Nanobody mutations against a Streptomyces HNH nuclease domain-containing protein

The starting design is a nanobody (VHH) modelled with all three CDR loops against an HNH nuclease domain-containing protein from Streptomyces. Nothing here has been measured: every structure and every effect on binding is a computed prediction.

Target sequence, possibly a single domain: MGGVSFAPVPDFPRYTVCSDGTLYGWKYARPLKPKRDAGGYLQVDLADRGRRRSVRMHTIVLEAFVGVRPDGREAAHLDGNPTNNDVSNLAWVTHAENIAHRAAHGTKVRGERFWSARLTSDKVRELRRRHTAGESAQSMADEFGVSRHSAWKAATGRSWKHVQ

Starting design: QVQLQESGGGLVQSGGSLRLSCAASRNILSFLFMGWYRQAPGNQRELVASITNAGITDYVDSVKGRFTISRDIAENTVYLQMNSLNPEDTAVYYCKGMQPRRGGGYDYWGKGTQVTVSS

Predicted structure:
């Protein structure tokens, strides 16, 4: 049974964050309960003497234990579970790395939910031109913001059959 | 092994004062939370006063203005200054320290020290 490290939250020293992602306030008899946002991330509202911040837990953990966010980076869950805020599961990553990471961990439902809303007849024509030129469905999916399956279906004519 | 040892209890007349000490065998800054609890005969143990790692204090309403929790980091000791004591403060007083651990915090308790307030 290992202990956890703890540190004050930067700029909010009355809050203490633990290395396992637990947050305690200044009346700390119990851990604060974060809210789950629409993306499934845990989020908290901090307040101290007029200063306020609404922020995701993974960001607080990284700031306290790793350091300020480097330019061009965002917080990521290495196991793909947005509620696992143990510092060992967190890293500052590029946006491209984070997109690839989420796809690898099977968050496909979100991507597939939006695939049809992002394609148009003109985009399907462009997708087909690139497919004929040898571009992969995955590369086009990333660029057009659709699932690989949706891009493949459009590119091969399995969907959007009315578009020439 | 973490150990907490209370001292400073005793018999005191109503209106009197006592200072309790809780000596820790480890750096008290390793605890996220330290506090004093008390238990009178026939009652459940209740929180009296607490101090966080950052030095933030809190008190149950019945002791506000009369009791003060403090600490000496160099001596690894937490104190409870109890003023204006009355017979309803009679109890065994326990020191508690909490360290965060996976699966929740782990509580360390002292053996307690008796405080008796006579009328």
């Amino acid at each position: 049974m290992g202990g956890v490290s703890f540190a004050p939250v930067p700029d909010f020293p009355r809050y203490t964050v633990c290395s396992d992602g637990t947050l305690y306030g200044w009346k700390y008899a119990r851990p604060l309960k974060p809210k789950r946002d629409a993306g499934g991330y845990l989020q908290v509202d901090l307040a101290d003497r007029g200063r306020r911040r609404s922020v995701r837990m993974h960001t607080i953990v990284l700031e306290a234990f790793v350091g300020v966010r480097p330019d061009g980076r965002e917080a990521a869950h290495l196991d793909g579970n947005p509620t696992n805020n143990d510092v060992s599961n967190l890293a500052w990553v590029t946006h491209a790395e984070n997109i690839a990471h989420r796809a690898a961990h099977g968050t496909k439902v979100r991507g597939e939910r939006f695939w049809s809303a992002r394609l148009t007849s003109d985009k399907v024509r462009e997708l087909r031109r690139r497919h004929t030129a040898g571009e992969s469905a995955q590369s086009m999916a990333d660029e057009f913001g659709v699932s690989r399956h949706s891009a493949w279906k459009a590119a091969t004519g399995r969907s959007w059959k009315h578009v020439q | 092994q973490v150990q907490l040892q209370e001292s400073g209890g005793g018999l005191v007349q109503s209106g009197g004062s006592l200072r309790l000490s809780c000596a820790a065998s480890r750096n008290i800054l390793s605890f996220l939370f330290m506090g004093w609890y008390r238990q009178a005969p026939g009652n459940q143990r209740e929180l009296v006063a607490s101090i966080t790692n950052a030095g933030i204090t809190d008190y149950v309403d019945s002791v506000k203005g009369r009791f003060t929790i403090s600490r000496d980091i160099a001596e690894n000791t937490v104190y409870l200054q109890m003023n204006s004591l009355n017979p309803e403060d009679t109890a065994v007083y326990y020191c508690k320290g909490m360290q965060p651990r996976r699966g929740g915090g782990y509580d360390y308790w002292g053996k307690g020290t008796q405080v008796t307030v006579s009328s």

Numbering is sequential along each chain, not by an antibody scheme. In CDR1, L32 rests on the target's strand residues F6, T16 and Y24, and F33 on target Y28. In CDR2, T52, N53 and I56 meet target Y28, F6 and R14, respectively. In CDR3, M98 lies against target Y24, P100 covers target V4, F6 and C18, R101 touches target M1, and R102 forms a salt bridge with target D86. Each round mutates the running best, initially this design, and is compared with it.

Round 1. Problem: What does G105→Q in CDR3 do? Solution: It brings a large predicted gain and becomes the running best. Glycine had no stable contact, whereas glutamine hydrogen-bonds to target Y24 and the backbone of target A29. Binder F33 and M98 also gain contact with A29, and T52 with target W26. The amide probably anchors CDR3 by engaging polar groups that glycine cannot reach.

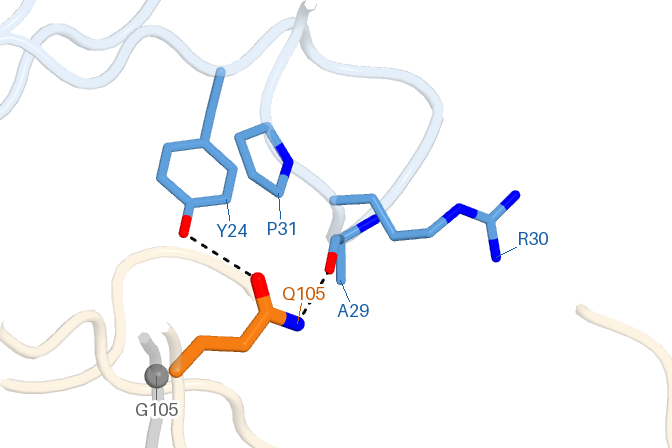
G105→Q near target Y24, A29, R30 and P31, with the old side chain gray, the new one orange and target residues blue. The close-ups each come from a single predicted structure, whose polar contacts are dashed; a bond that most other predictions lack is treated as absent in the text.

Round 2. Problem: How does T52→F in CDR2 fare? Solution: It ranks worse and is dropped. Phenylalanine keeps threonine's contact with target W26 and adds G25, but binder F33 loses target Y28. The larger ring may gain its contact at a neighbor's expense.

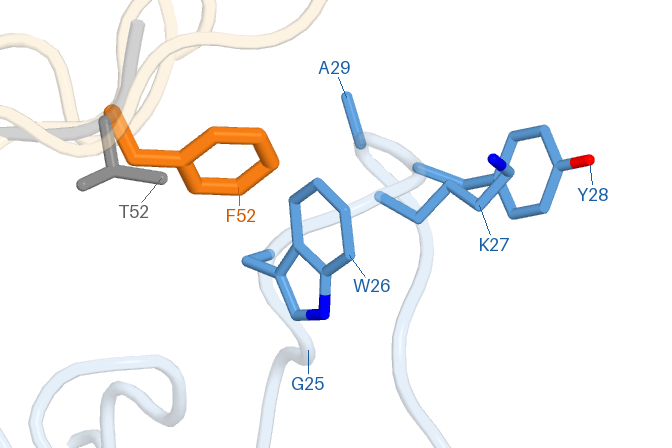
T52→F near target G25, W26 and Y28.

Round 3. Problem: What follows from L29→S/T52→F/R101→S, one mutation in each CDR? Solution: The ranking is about level, and the running best stays. F52 now spreads beyond target W26 to R14, Y15, T16, Y24 and G25, while binder P100 trades target V4 for Y24. Binder positions 29 and 101 only graze the target, before and after. Broader contact need not mean stronger predicted binding.

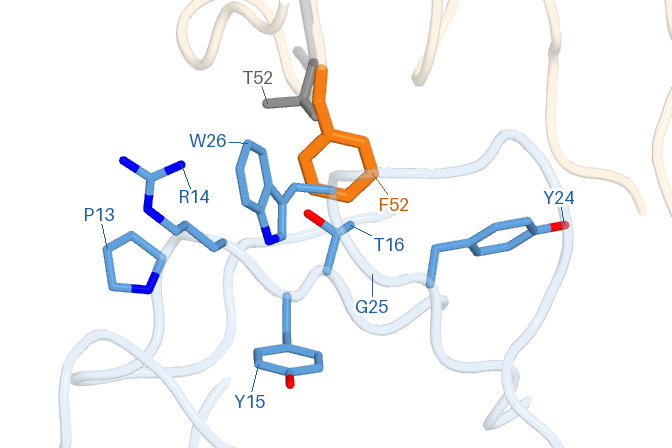
T52→F near target R14, Y15, T16, Y24, G25 and W26.

Round 4. Problem: What is the effect of G103→N in CDR3? Solution: The predicted effect is negative, so glycine stays. Both residues merely brush target D20, and the contacts do not explain the loss. The loop may need glycine's backbone freedom.

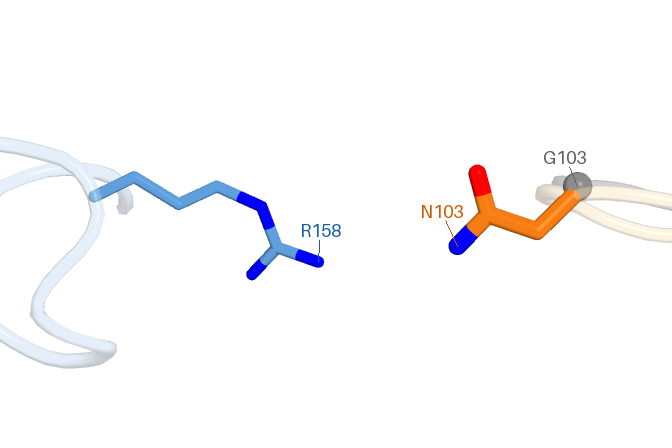
G103→N with target R158 drawn and the old binder laid onto the new pose.

Round 5. Problem: How does R101→S in CDR3 rank on its own? Solution: It is roughly neutral and is not kept. Arginine skims target M1, G2, V4 and D20, and serine skims only V4 and D20. The long, charged side chain appears to contribute little.

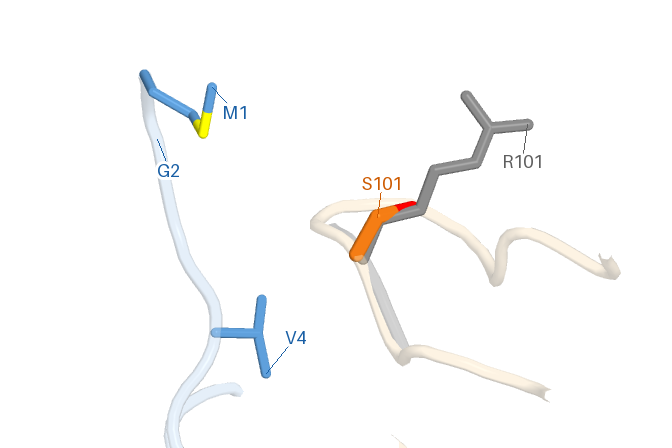
R101→S near target M1, G2 and V4.

Round 6. Problem: What does Y106→H in CDR3 do? Solution: The calculation shows no clear preference, and tyrosine stays. Neither ring holds a lasting contact with the target, which probably explains the indifference.

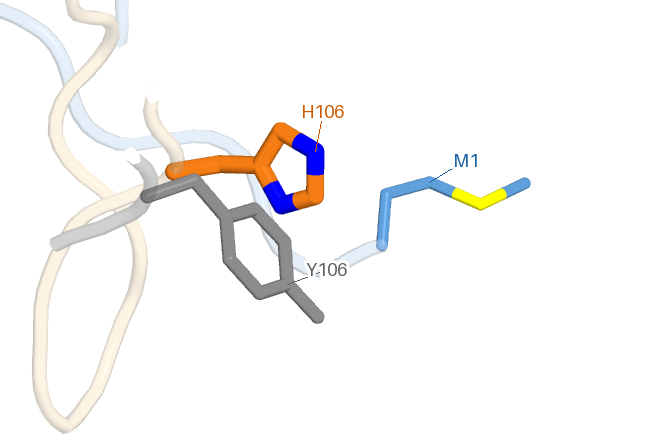
Y106→H with target M1 drawn.

Round 7. Problem: How does F31→L/T52→F/R101→S, spanning all three CDRs, compare? Solution: It ranks about the same and is set aside. Binder position 31 loses its faint touch on target F6, while F52, S101 and P100 sit as in round 3. Binder N53 gains a hydrogen bond to target T16, with no net benefit. Both combinations that offset the cost of F52 include R101→S, though neither isolates its role.

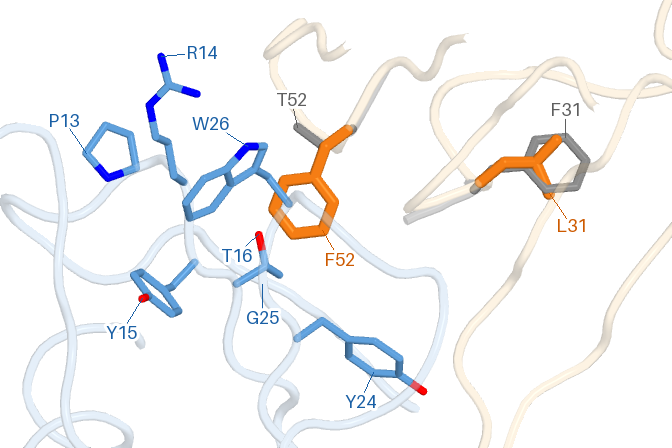
T52→F and F31→L, with target R14, T16, Y24 and W26 drawn.

Round 8. Problem: What comes of R101→S/Q105→F/Y106→E, all in CDR3? Solution: The predicted loss is large, and the set is discarded. No reliable pose emerges, so new contacts cannot be read. Phenylalanine cannot make Q105's hydrogen bonds to target Y24 and A29, a plausible cause, but the new negative charge at binder position 106 may also matter.

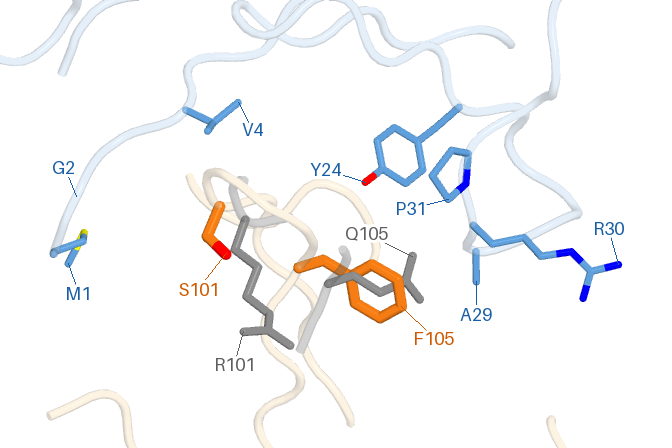
Q105→F and R101→S, with target V4, Y24 and A29 drawn.

Round 9. Problem: How does A54→V in CDR2 fare? Solution: It is strongly disfavored by the calculation, so alanine stays. Alanine lightly touches target P13, whereas valine presses against target P8. That contact does not itself explain the loss, though a branched side chain may be awkward in this turn of the loop.

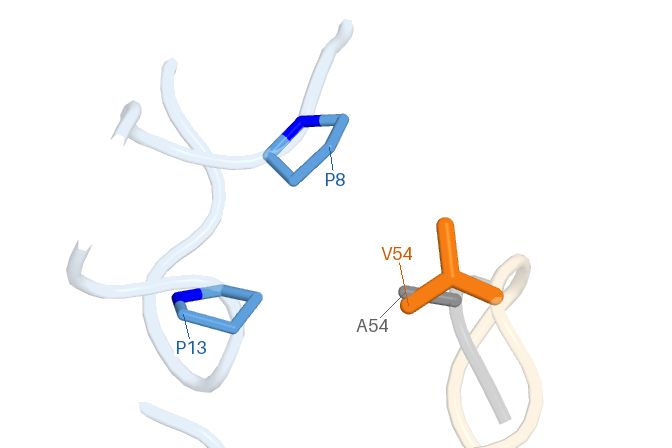
A54→V near target P8 and P13.

Round 10. Problem: What happens with F31→W/F33→L/M98→L, in CDR1 and CDR3? Solution: The design ranks far worse and is dropped, with its placement uncertain. Previously F33 lay on target Y28 and A29, M98 on Y24 and A29, and F31 just reached F6. Leucines may fit that surface poorly, or tryptophan may be too bulky; the effects cannot be separated.

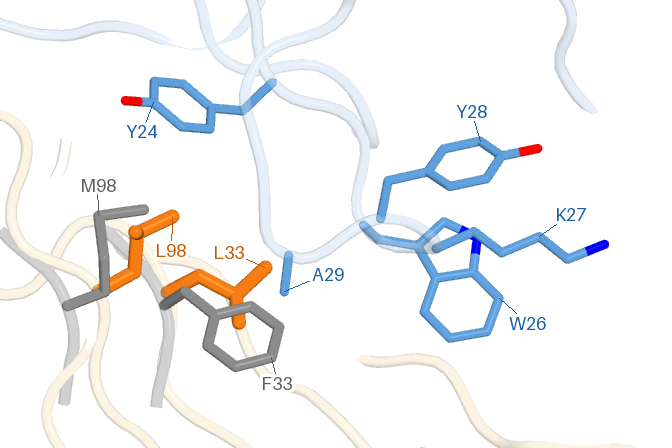
F33→L and M98→L near target Y24, Y28 and A29.

Round 11. Problem: What does S30→D/P100→V/G103→F, in CDR1 and CDR3, do? Solution: It is predicted to weaken binding greatly and is not kept. The model finds no dependable pose. S30 and G103 were peripheral, while P100 covered target V4, F6 and C18. Replacing both a proline and a glycine could reshape CDR3, but no single mutation can be blamed.

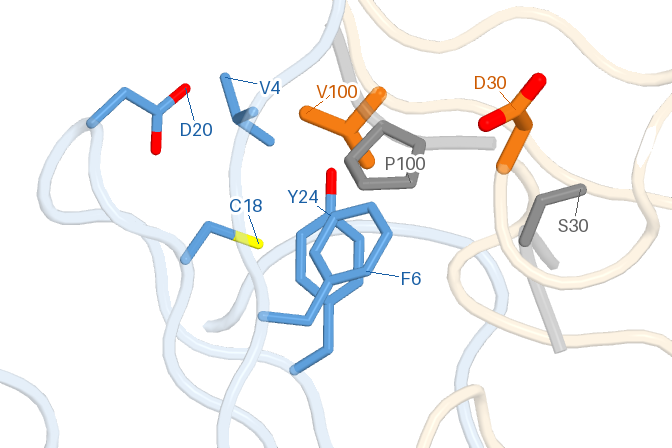
P100→V and S30→D, with target V4, F6 and C18 drawn.

Round 12. Problem: How does S50→N in CDR2 rank? Solution: It comes out about even, and serine stays. Serine hardly reaches target W26, whereas asparagine hydrogen-bonds to the backbone of target K27. Binder F33 adds target Y24 and W26, and D58 adds K27. The cost of removing water from the amide may cancel these gains.

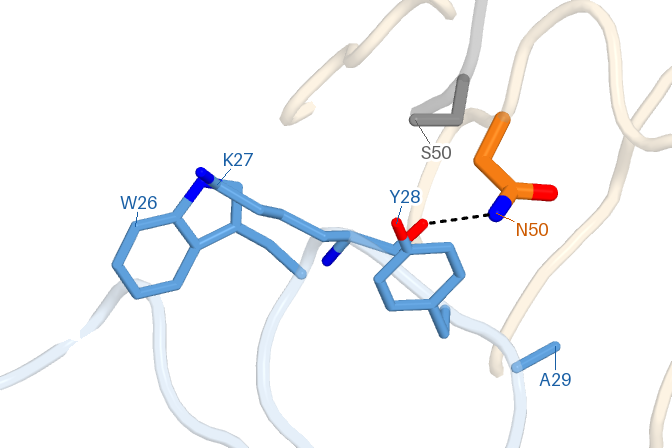
S50→N near target W26, K27 and Y28.

Round 13. Problem: What is the effect of D58→E in CDR2? Solution: The prediction is essentially unchanged, as is the running best. Aspartate rests on target W26. The longer glutamate lies against W26 and K27, hydrogen-bonds to W26 and forms a salt bridge with target R14. Such polar contacts may yield little because water competes for them.

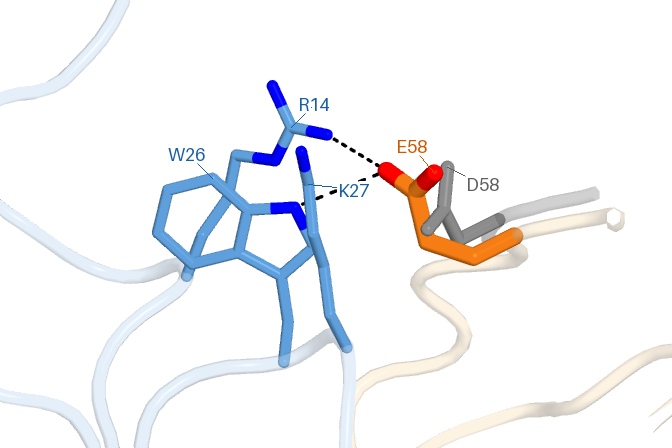
D58→E near target R14, W26 and K27.

Round 14. Problem: How does L32→Y/D58→N/R101→Y, one mutation per CDR, fare? Solution: It ranks much worse and is dropped, with no trustworthy pose. D58 rested on target W26 and R101 was marginal, while L32 nestled among target F6, T16 and Y24. A larger, more polar tyrosine might not fit there, although it is not tested alone.

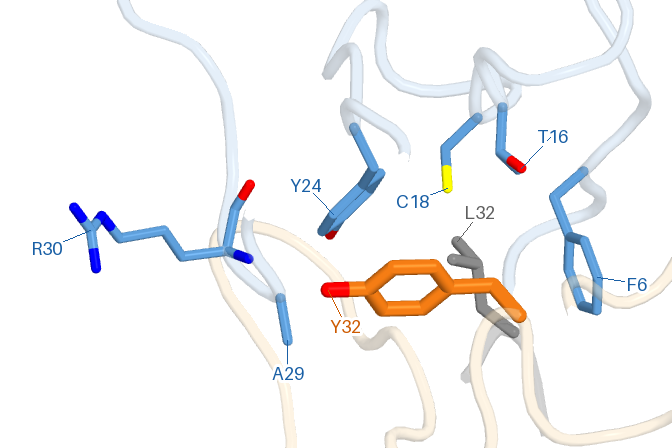
L32→Y near target F6, T16 and Y24.

Round 15. Problem: What follows from N53→G/M98→Y/G104→T, in CDR2 and CDR3? Solution: The predicted effect is strongly negative, and the running best stands. The pose is unresolved. The set removes the side chain that met target F6, puts a rigid ring where methionine lay on target Y24 and A29, and enlarges a glycine that grazed Y24. Any of these could contribute.

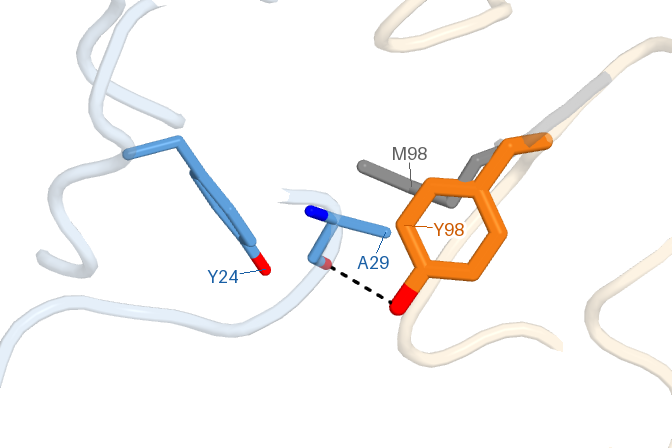
M98→Y near target Y24 and A29.

Round 16. Problem: What does Q105→Y in CDR3 do? Solution: It is a predicted loss, so glutamine stays. Tyrosine hydrogen-bonds to target R30 and lies against target P31, but gives up the bonds to Y24 and A29, and binder F33 loses target Y28. Glutamine's particular bonds seem to matter more than simply filling the space.

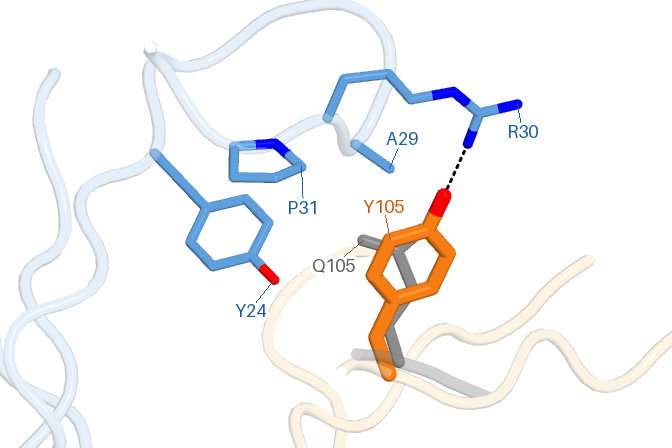
Q105→Y near target Y24, A29, R30 and P31.

Round 17. Problem: How does T52→V/D58→Y/Y106→I, in CDR2 and CDR3, compare? Solution: It is predicted to strengthen binding and becomes the running best. Valine keeps threonine's contact with target W26, tyrosine extends aspartate's contact with W26 to K27, and binder S50 gains a hydrogen bond to the W26 backbone. Position 106 still has no persistent contact. A less polar surface against the tryptophan may help, but no mutation can be credited alone.

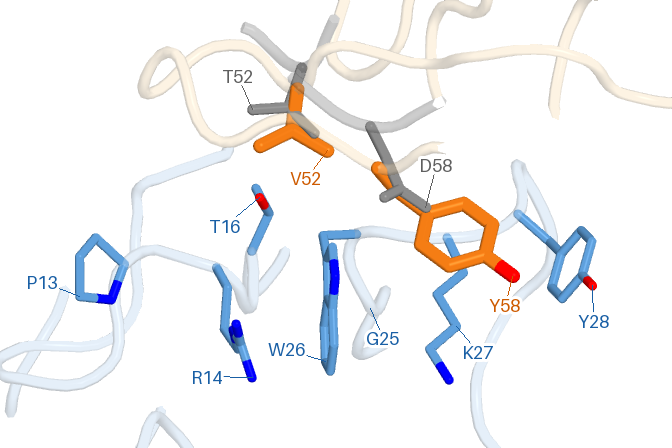
D58→Y and T52→V near target R14, W26 and K27.

The overall best design carries T52→V/D58→Y/G105→Q/Y106→I. It ranks far better than the start, and its interface is predicted with confidence.

Final design: QVQLQESGGGLVQSGGSLRLSCAASRNILSFLFMGWYRQAPGNQRELVASIVNAGITYYVDSVKGRFTISRDIAENTVYLQMNSLNPEDTAVYYCKGMQPRRGGQIDYWGKGTQVTVSS

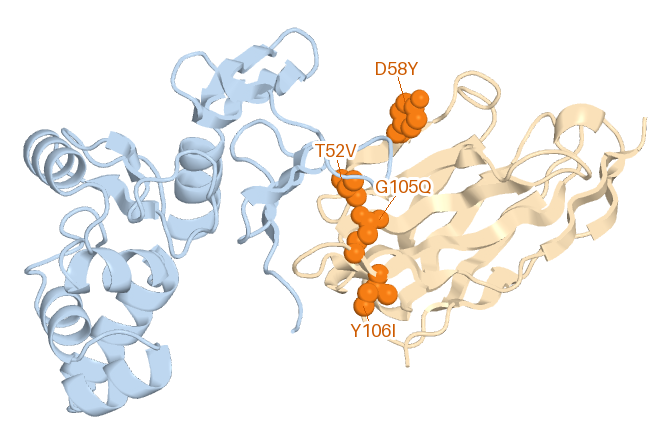
The whole final complex, with the target pale blue, the binder pale orange and side chains that differ from the start as orange spheres.

Against this target, the predictions favor glutamine at binder position 105, bonding to target Y24 and the A29 backbone. They favor keeping the hydrophobic L32, F33, M98 and P100 over the target's V4, F6, Y24, Y28 and A29, although these binder positions are changed only in combinations. Around target W26 and K27, the favored arrangement has a compact valine at 52, an aromatic tyrosine at 58 and S50 bonding to the backbone, again on combined evidence. Binder R102 keeps its salt bridge with target D86 but is never varied, while positions 101 and 106 tolerate some change.

The predictions disfavor an aromatic ring at binder position 105, phenylalanine alone at 52, valine for the small A54 and replacement of the flexible G103. Extra polar contacts from N50 or E58 bring no predicted gain, so the calculation appears to favor fit and well-placed hydrogen bonds over added contact alone.